User: The target is a TPM domain-containing protein from Pseudomonadota: MKKRNTFMRLLAHVFNTPWHVRRHFPAAALQRIEQAISASEKTHSGEIRFVVEGDLHPLAILRGVTPRQRAIELFSQLGIWDTEQNNGVLIYLLMADHDVEILADRGINRHLGQQGWESIVKVMQEKFRQGRFEEGVIYAITEIGKSLQQHFPATSEARNELCNKPVVL
The starting design is a 66-residue minibinder: MKKMPYSFELEKDEDGNYLIRMRDEDGKPPFQLISNRPVKEEDDQLYAVFDDKEEAEKELEFYKSL
Where do they meet?

Reply: The binder's third strand pairs with a target strand at Ile102 and Ala104. Around it, the target offers nonpolar side chains such as Ile72, Leu103 and Trp117, and charged ones such as Arg68, Glu101 and Arg106. The binder's helix lies against target Gln69, and its N-terminal loop reaches target Trp81. All structures and outcomes here are computed predictions, with no experimental confirmation.

User: What happens with I34H and Y63F together?

Reply: Predicted binding is essentially unchanged, so the starting design remains the current lead. Binder His34 keeps the strand pairing and the contact with target Trp117, but trades packing against Ile102 for Gln114 and Glu118. In the helix, binder Phe63 still meets target Ile72 but leaves Gln69. The replacements could be individually neutral or could offset each other.

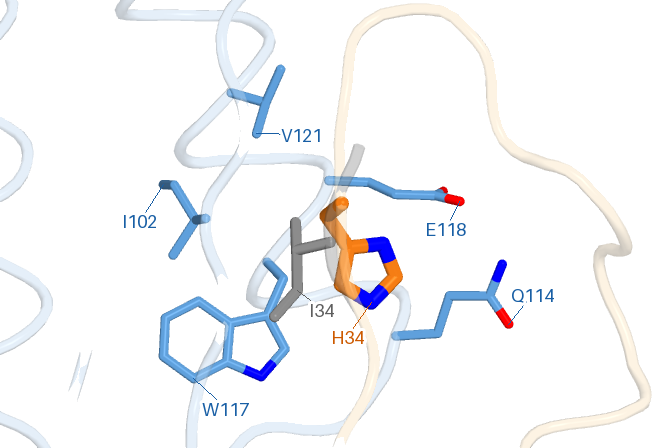
I34H, with the old side chain gray, the new one orange, and target residues including Ile102, Trp117 and Glu118 blue. The close-ups each come from a single predicted structure, whose polar contacts are dashed; the discussion ignores those that don't recur across predictions.

User: And E25S with R37A?

Reply: Computed binding goes up, and this mutant becomes the current lead. Both loop replacements remove salt bridges: binder Glu25 with target Arg106, and binder Arg37 with target Asp99 and Glu101. Ser25 has no lasting partner, and Ala37 only grazes target Arg68. Exposed salt bridges often gain little over contact with water, but the lost contacts do not explain an improvement.

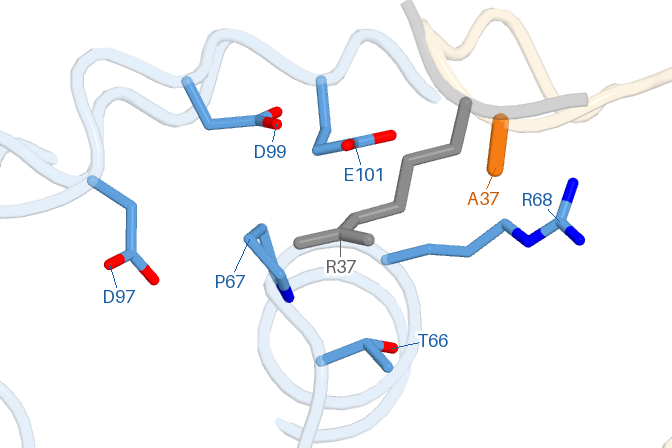
R37A beside target Arg68, Asp99 and Glu101.

User: What does M4P do?

Reply: It scores below the current lead and is dropped. In the N-terminal loop, binder Met4 rests against target Phe75, Ser76 and Trp81. The shorter proline no longer reaches Phe75, which may account for the decline.

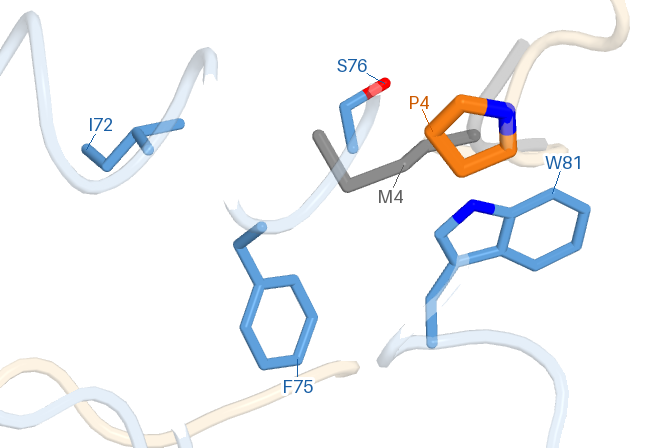
M4P near target Phe75, Ser76 and Trp81.

User: How about E59Q in the helix?

Reply: Predicted binding is reduced, so Glu59 stays. Glutamine preserves the hydrogen bond and packing with target Gln69, while binder Glu41 and Leu46 lose touch with target Gln114. Removing a negative charge near target Arg68 might matter, though the direct contacts offer no explanation.

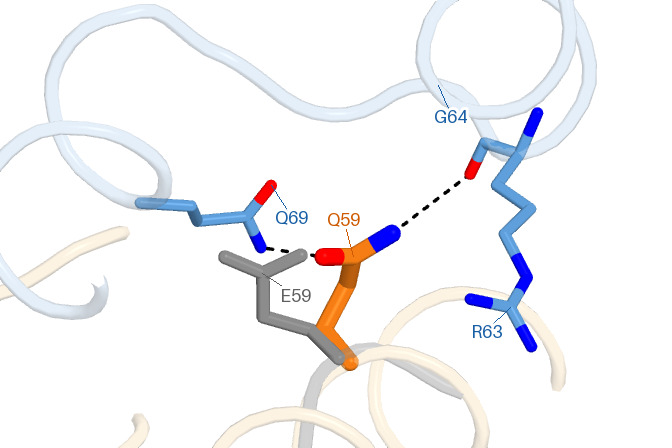
E59Q near target Arg63 and Gln69, with the old binder laid onto the new pose.

User: What about P38Q?

Reply: This replacement is expected to reduce affinity and is not kept. The backbone of binder Pro38 hydrogen-bonds to target Arg68, whereas Gln38 makes no persistent contact. Proline's rigid ring may hold this loop in a suitable shape.

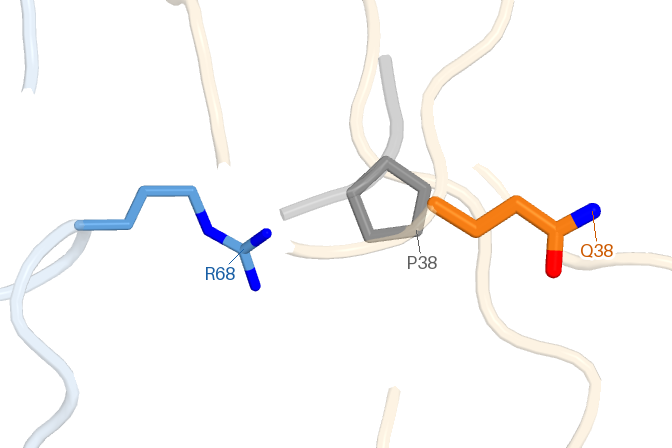
P38Q beside target Arg68.

User: How do E41D and L66M fare together?

Reply: Computed binding goes down sharply, and neither is adopted. In the current lead, Glu41 on the binder's fourth strand hydrogen-bonds to the backbone of target Gln114, and the terminal Leu66 lies against target Ile72 and Glu73. The mutant cannot be placed reliably on the target, so its contacts are unknown, and either replacement could be responsible.

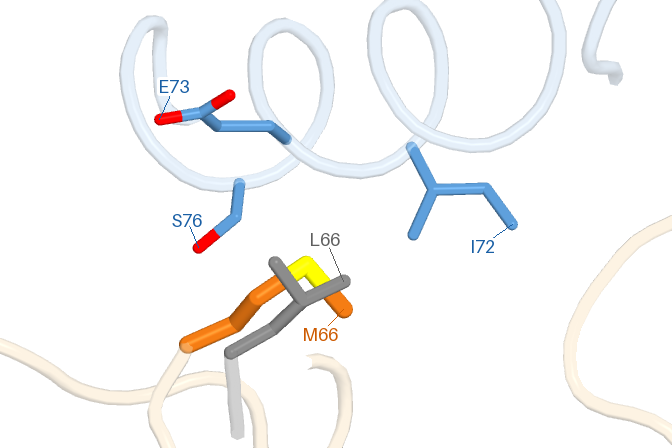
L66M near target Ile72, Glu73 and Ser76.

User: And A48L, on the fifth strand?

Reply: Predicted binding is improved, making this the current lead. Binder Ala48 scarcely reaches target Arg68, while leucine settles against it. Arginine has a long hydrocarbon stem, which probably suits a larger nonpolar neighbor. Binder Ile34 also gains contact with target Glu118.

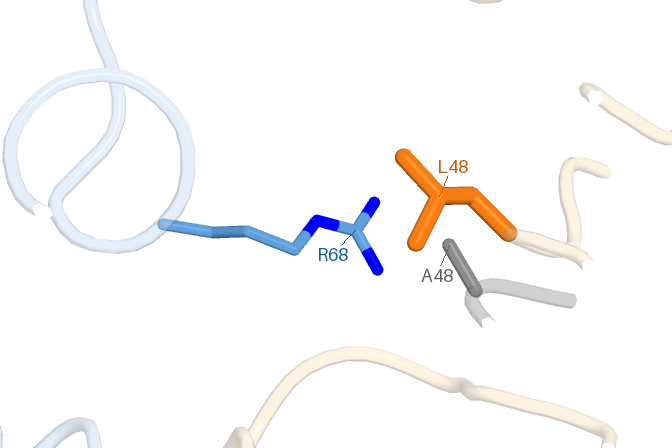
A48L beside target Arg68.

User: What does S7T do?

Reply: The mutant is expected to be a weaker binder, so Ser7 stays. Neither side chain at this first-strand position engages the target consistently. Hydrogen bonds from binder Asn36 to target Asp99 and from binder Pro38 to target Arg68 disappear, suggesting an indirect effect of unclear origin.

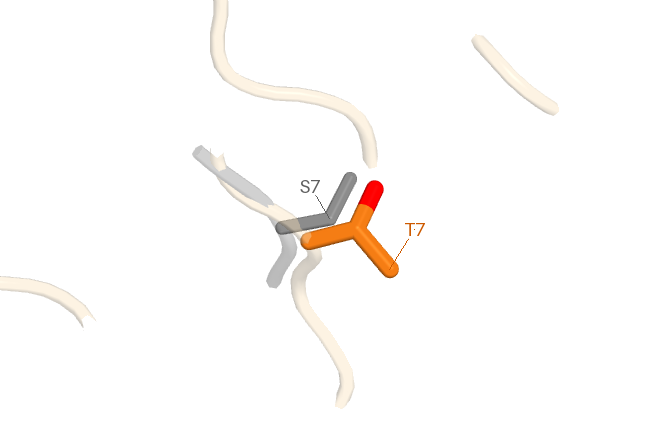
S7T, with no target residue close enough to be drawn.

User: What about L33F with S35G?

Reply: The pair scores far below the current lead and is discarded. On the pairing strand, binder Phe33 retains leucine's contacts with target Arg68 and Leu103 and adds Ile72. Just beyond it, Gly35 loses serine's hydrogen bond to target Glu101. That loss, a looser backbone or the ring's bulk could each contribute.

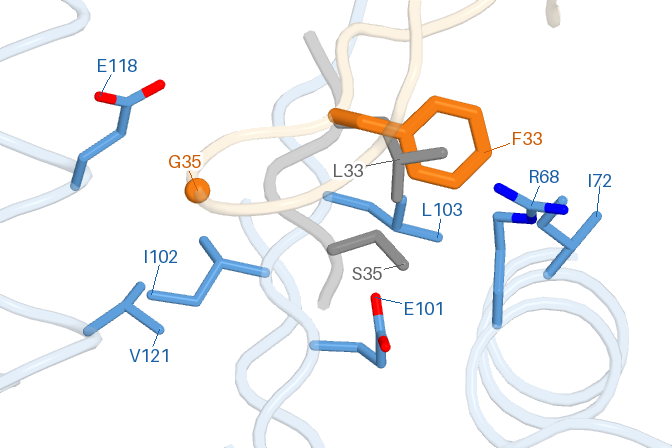
L33F and S35G among target Arg68, Ile72, Glu101 and Leu103.

User: What does M4P do on the current lead?

Reply: Here it is expected to enhance affinity greatly, and it is carried forward. With Leu48 present, binder Met4 already lacks the contact with target Phe75, so proline keeps the same partners, Ser76 and Trp81. Elsewhere, binder Lys2, Met22 and Pro29 gain packing against target Asp82, Ile72 and Arg110, respectively, although binder Pro30 loses its backbone bond to target Arg106. Proline may now stiffen the loop without sacrificing local packing.

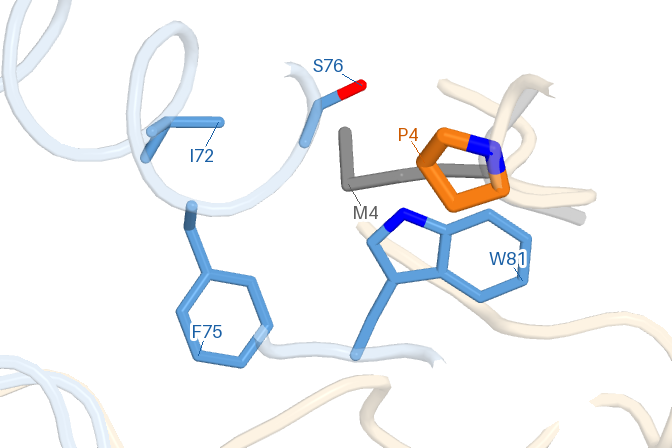
M4P near target Ile72, Phe75, Ser76 and Trp81.

User: And S25E, restoring the original residue?

Reply: Predicted binding is greatly reduced, so Ser25 stays. Binder Glu25 does not recover its salt bridge to target Arg106, which pairs with binder Asp24 instead. The packing from binder Met22 and Pro29 also vanishes. This isolates a preference for serine in this background, perhaps because extra negative charge rearranges the loop.

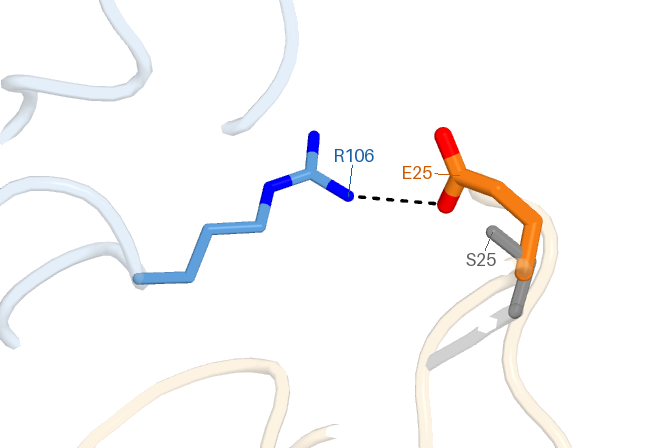
S25E near target Arg106.

User: How does Q32I fare?

Reply: Computed binding holds about level, and the current lead keeps Gln32. Isoleucine gives up hydrogen bonds to target Trp117 and the backbone of Ile108 and Asn109, but preserves the backbone pairing with target Ala104 and adds packing there. Its liking for strands and the new contact may compensate.

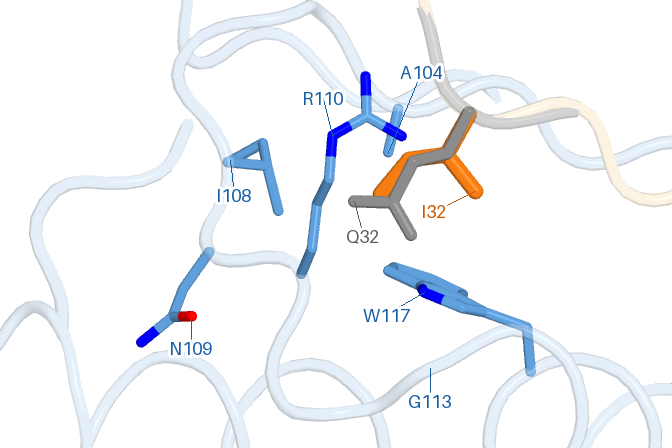
Q32I among target Ala104, Ile108, Asn109 and Trp117.

User: What about P4F?

Reply: Computed binding goes down, and Pro4 is retained. The ring meets the same target residues, Ser76 and Trp81, without gaining Phe75, and binder Gln32 loses its bonds to the backbone of target Ile108 and Asn109. This fits the idea that rigidity is worth more than bulk that reaches nothing new.

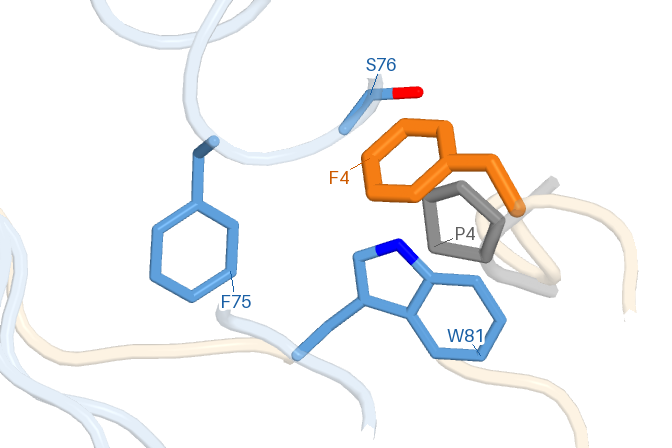
P4F near target Phe75, Ser76 and Trp81.

User: And L33F with N36G?

Reply: This mutant is expected to be a much weaker binder and is set aside. Binder Phe33 leaves target Arg68 and Leu103 for Ile102 and Trp117 and pairs with target Ala104, suggesting that the strand has slipped. Binder Gly36 loses asparagine's hydrogen bonds to target Asp99 and Gln125. Both Phe33 mutants also introduce a glycine, so the ring's own effect is unresolved.

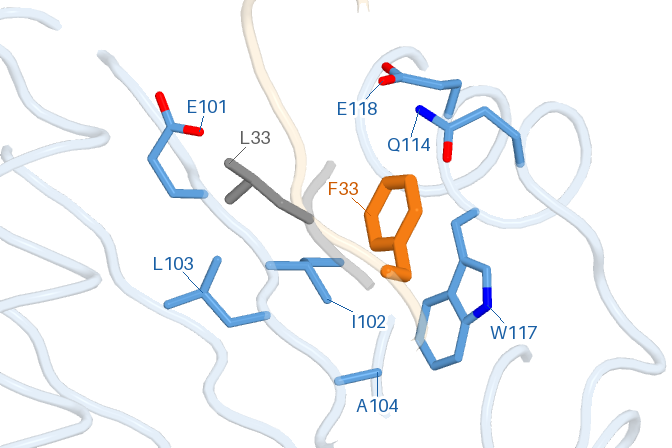
L33F among target Ile102, Leu103, Ala104 and Trp117.

User: What does S35H do alone?

Reply: Predicted binding falls steeply, so Ser35 remains. Histidine touches target Glu101 but does not reproduce serine's hydrogen bond, and binder Gln32 loses its bond to target Trp117. A small hydroxyl seems to suit this spot at the strand's end, consistent with the Gly35 mutant.

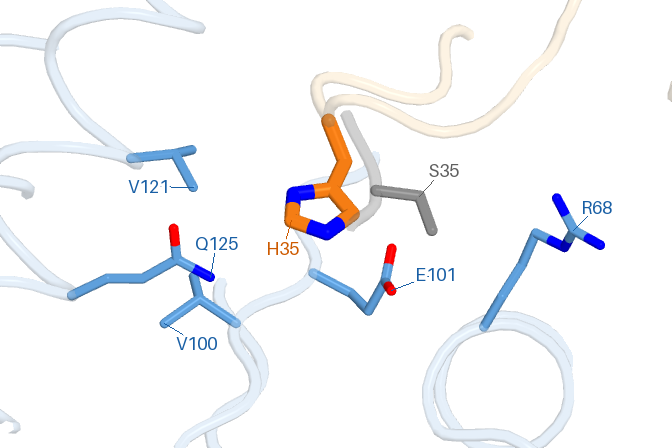
S35H near target Arg68, Glu101 and Val121.

User: How about I34T with E55D?

Reply: Together they are expected to reduce affinity substantially, and both are dropped. Binder Thr34 keeps the strand pairing and contact with target Trp117, but loses packing against Ile102, Glu118 and Val121. In the helix, binder Glu55 only brushes target Lys3, and Asp55 has no regular partner. The smaller, more polar threonine is the likelier cause, though it is not tested alone.

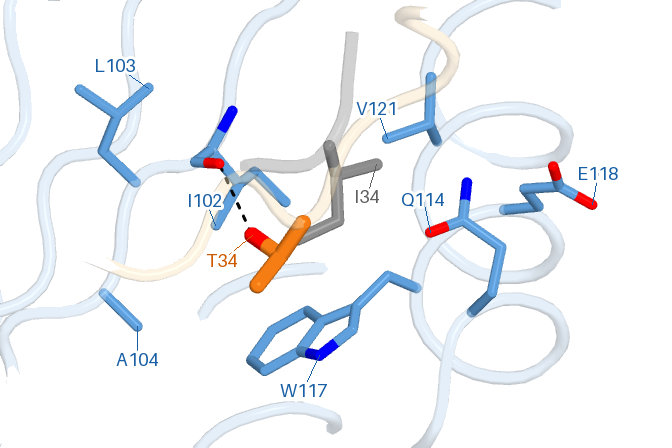
I34T among target Ile102, Trp117, Glu118 and Val121.

User: And V49E with Y63Q?

Reply: The mutant scores far below the current lead, which stands. Binder Tyr63 covers target Gln69 and Ile72, and binder Val49, on the fifth strand, lightly touches target Arg68. Neither new residue holds a contact. Since the Phe63 mutant is tolerated, losing the aromatic ring is a plausible cause, but the new charge may also contribute.

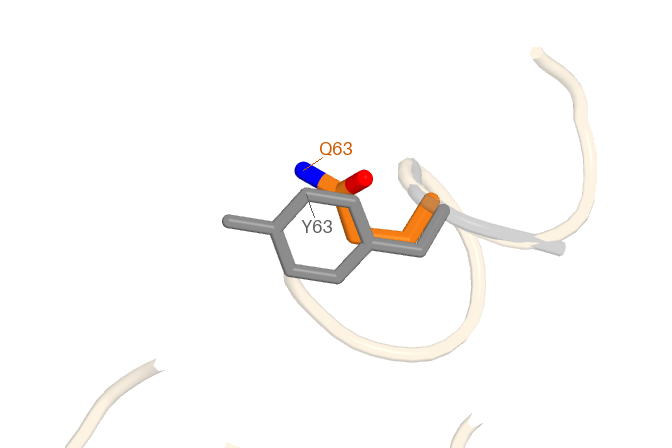
Y63Q, with the old binder laid onto the new pose and no target residue close enough to be drawn.

User: What happens with L48D?

Reply: Computed binding drops heavily, so Leu48 stays. Leucine rests against target Arg68, while the aspartate mutant has no dependable predicted placement. Aspartate could in principle pair with arginine, but the results for alanine, leucine and aspartate suggest that this position rewards nonpolar packing.

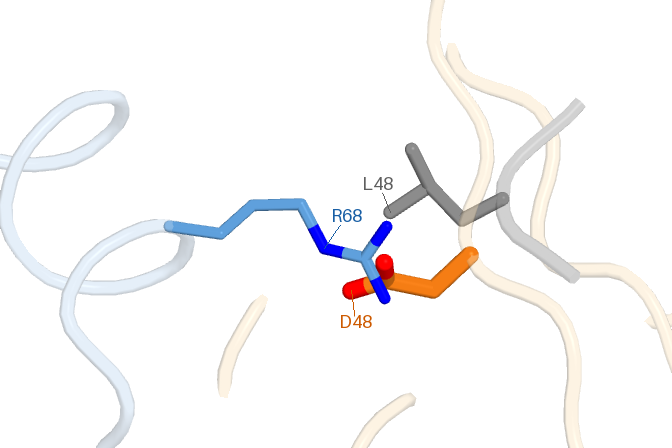
L48D beside target Arg68, with the mutant laid onto the earlier design's pose.

User: Which design comes out best overall?

Reply: The one carrying M4P, E25S, R37A and A48L, which scores far above the start and has a confidently predicted interface: MKKPPYSFELEKDEDGNYLIRMRDSDGKPPFQLISNAPVKEEDDQLYLVFDDKEEAEKELEFYKSL

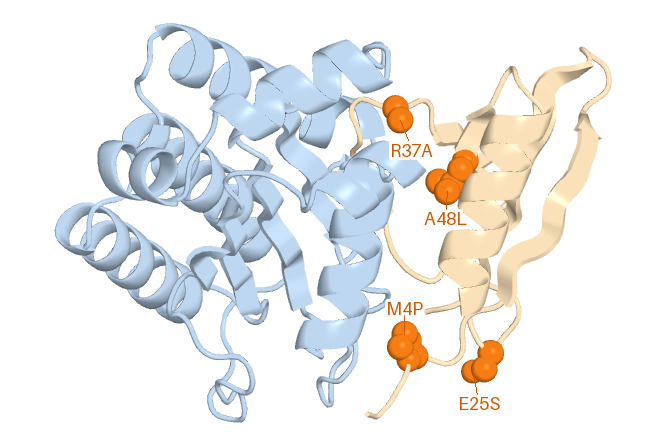
The whole final complex, with the target pale blue, the binder pale orange and the side chains that differ from the start as orange spheres.

User: So what does this target want from a binder?

Reply: The predictions favor a strand paired with target Ile102 and Ala104, with binder Leu33 against target Leu103 and binder Ile34 against target Trp117 and Val121. Position 32 accepts glutamine or isoleucine. Beyond the strand, they favor small polar residues, Ser35 and Asn36, bonding to target Glu101 and Asp99.

Target Arg68 is best served by the binder's nonpolar Leu48, the backbone of Pro38 and an acidic Glu59, and target Ile72 by an aromatic residue at binder position 63. Serine is preferred to glutamate at 25, and proline at 4 is favored only once Leu48 is present.

The predictions argue against aspartate at 48, histidine at 35, and assuming that an opposite charge nearby will help. Less certainly, because these come from paired replacements, they disfavor phenylalanine at 33, threonine at 34, glycine at 35 or 36, and glutamine at 63.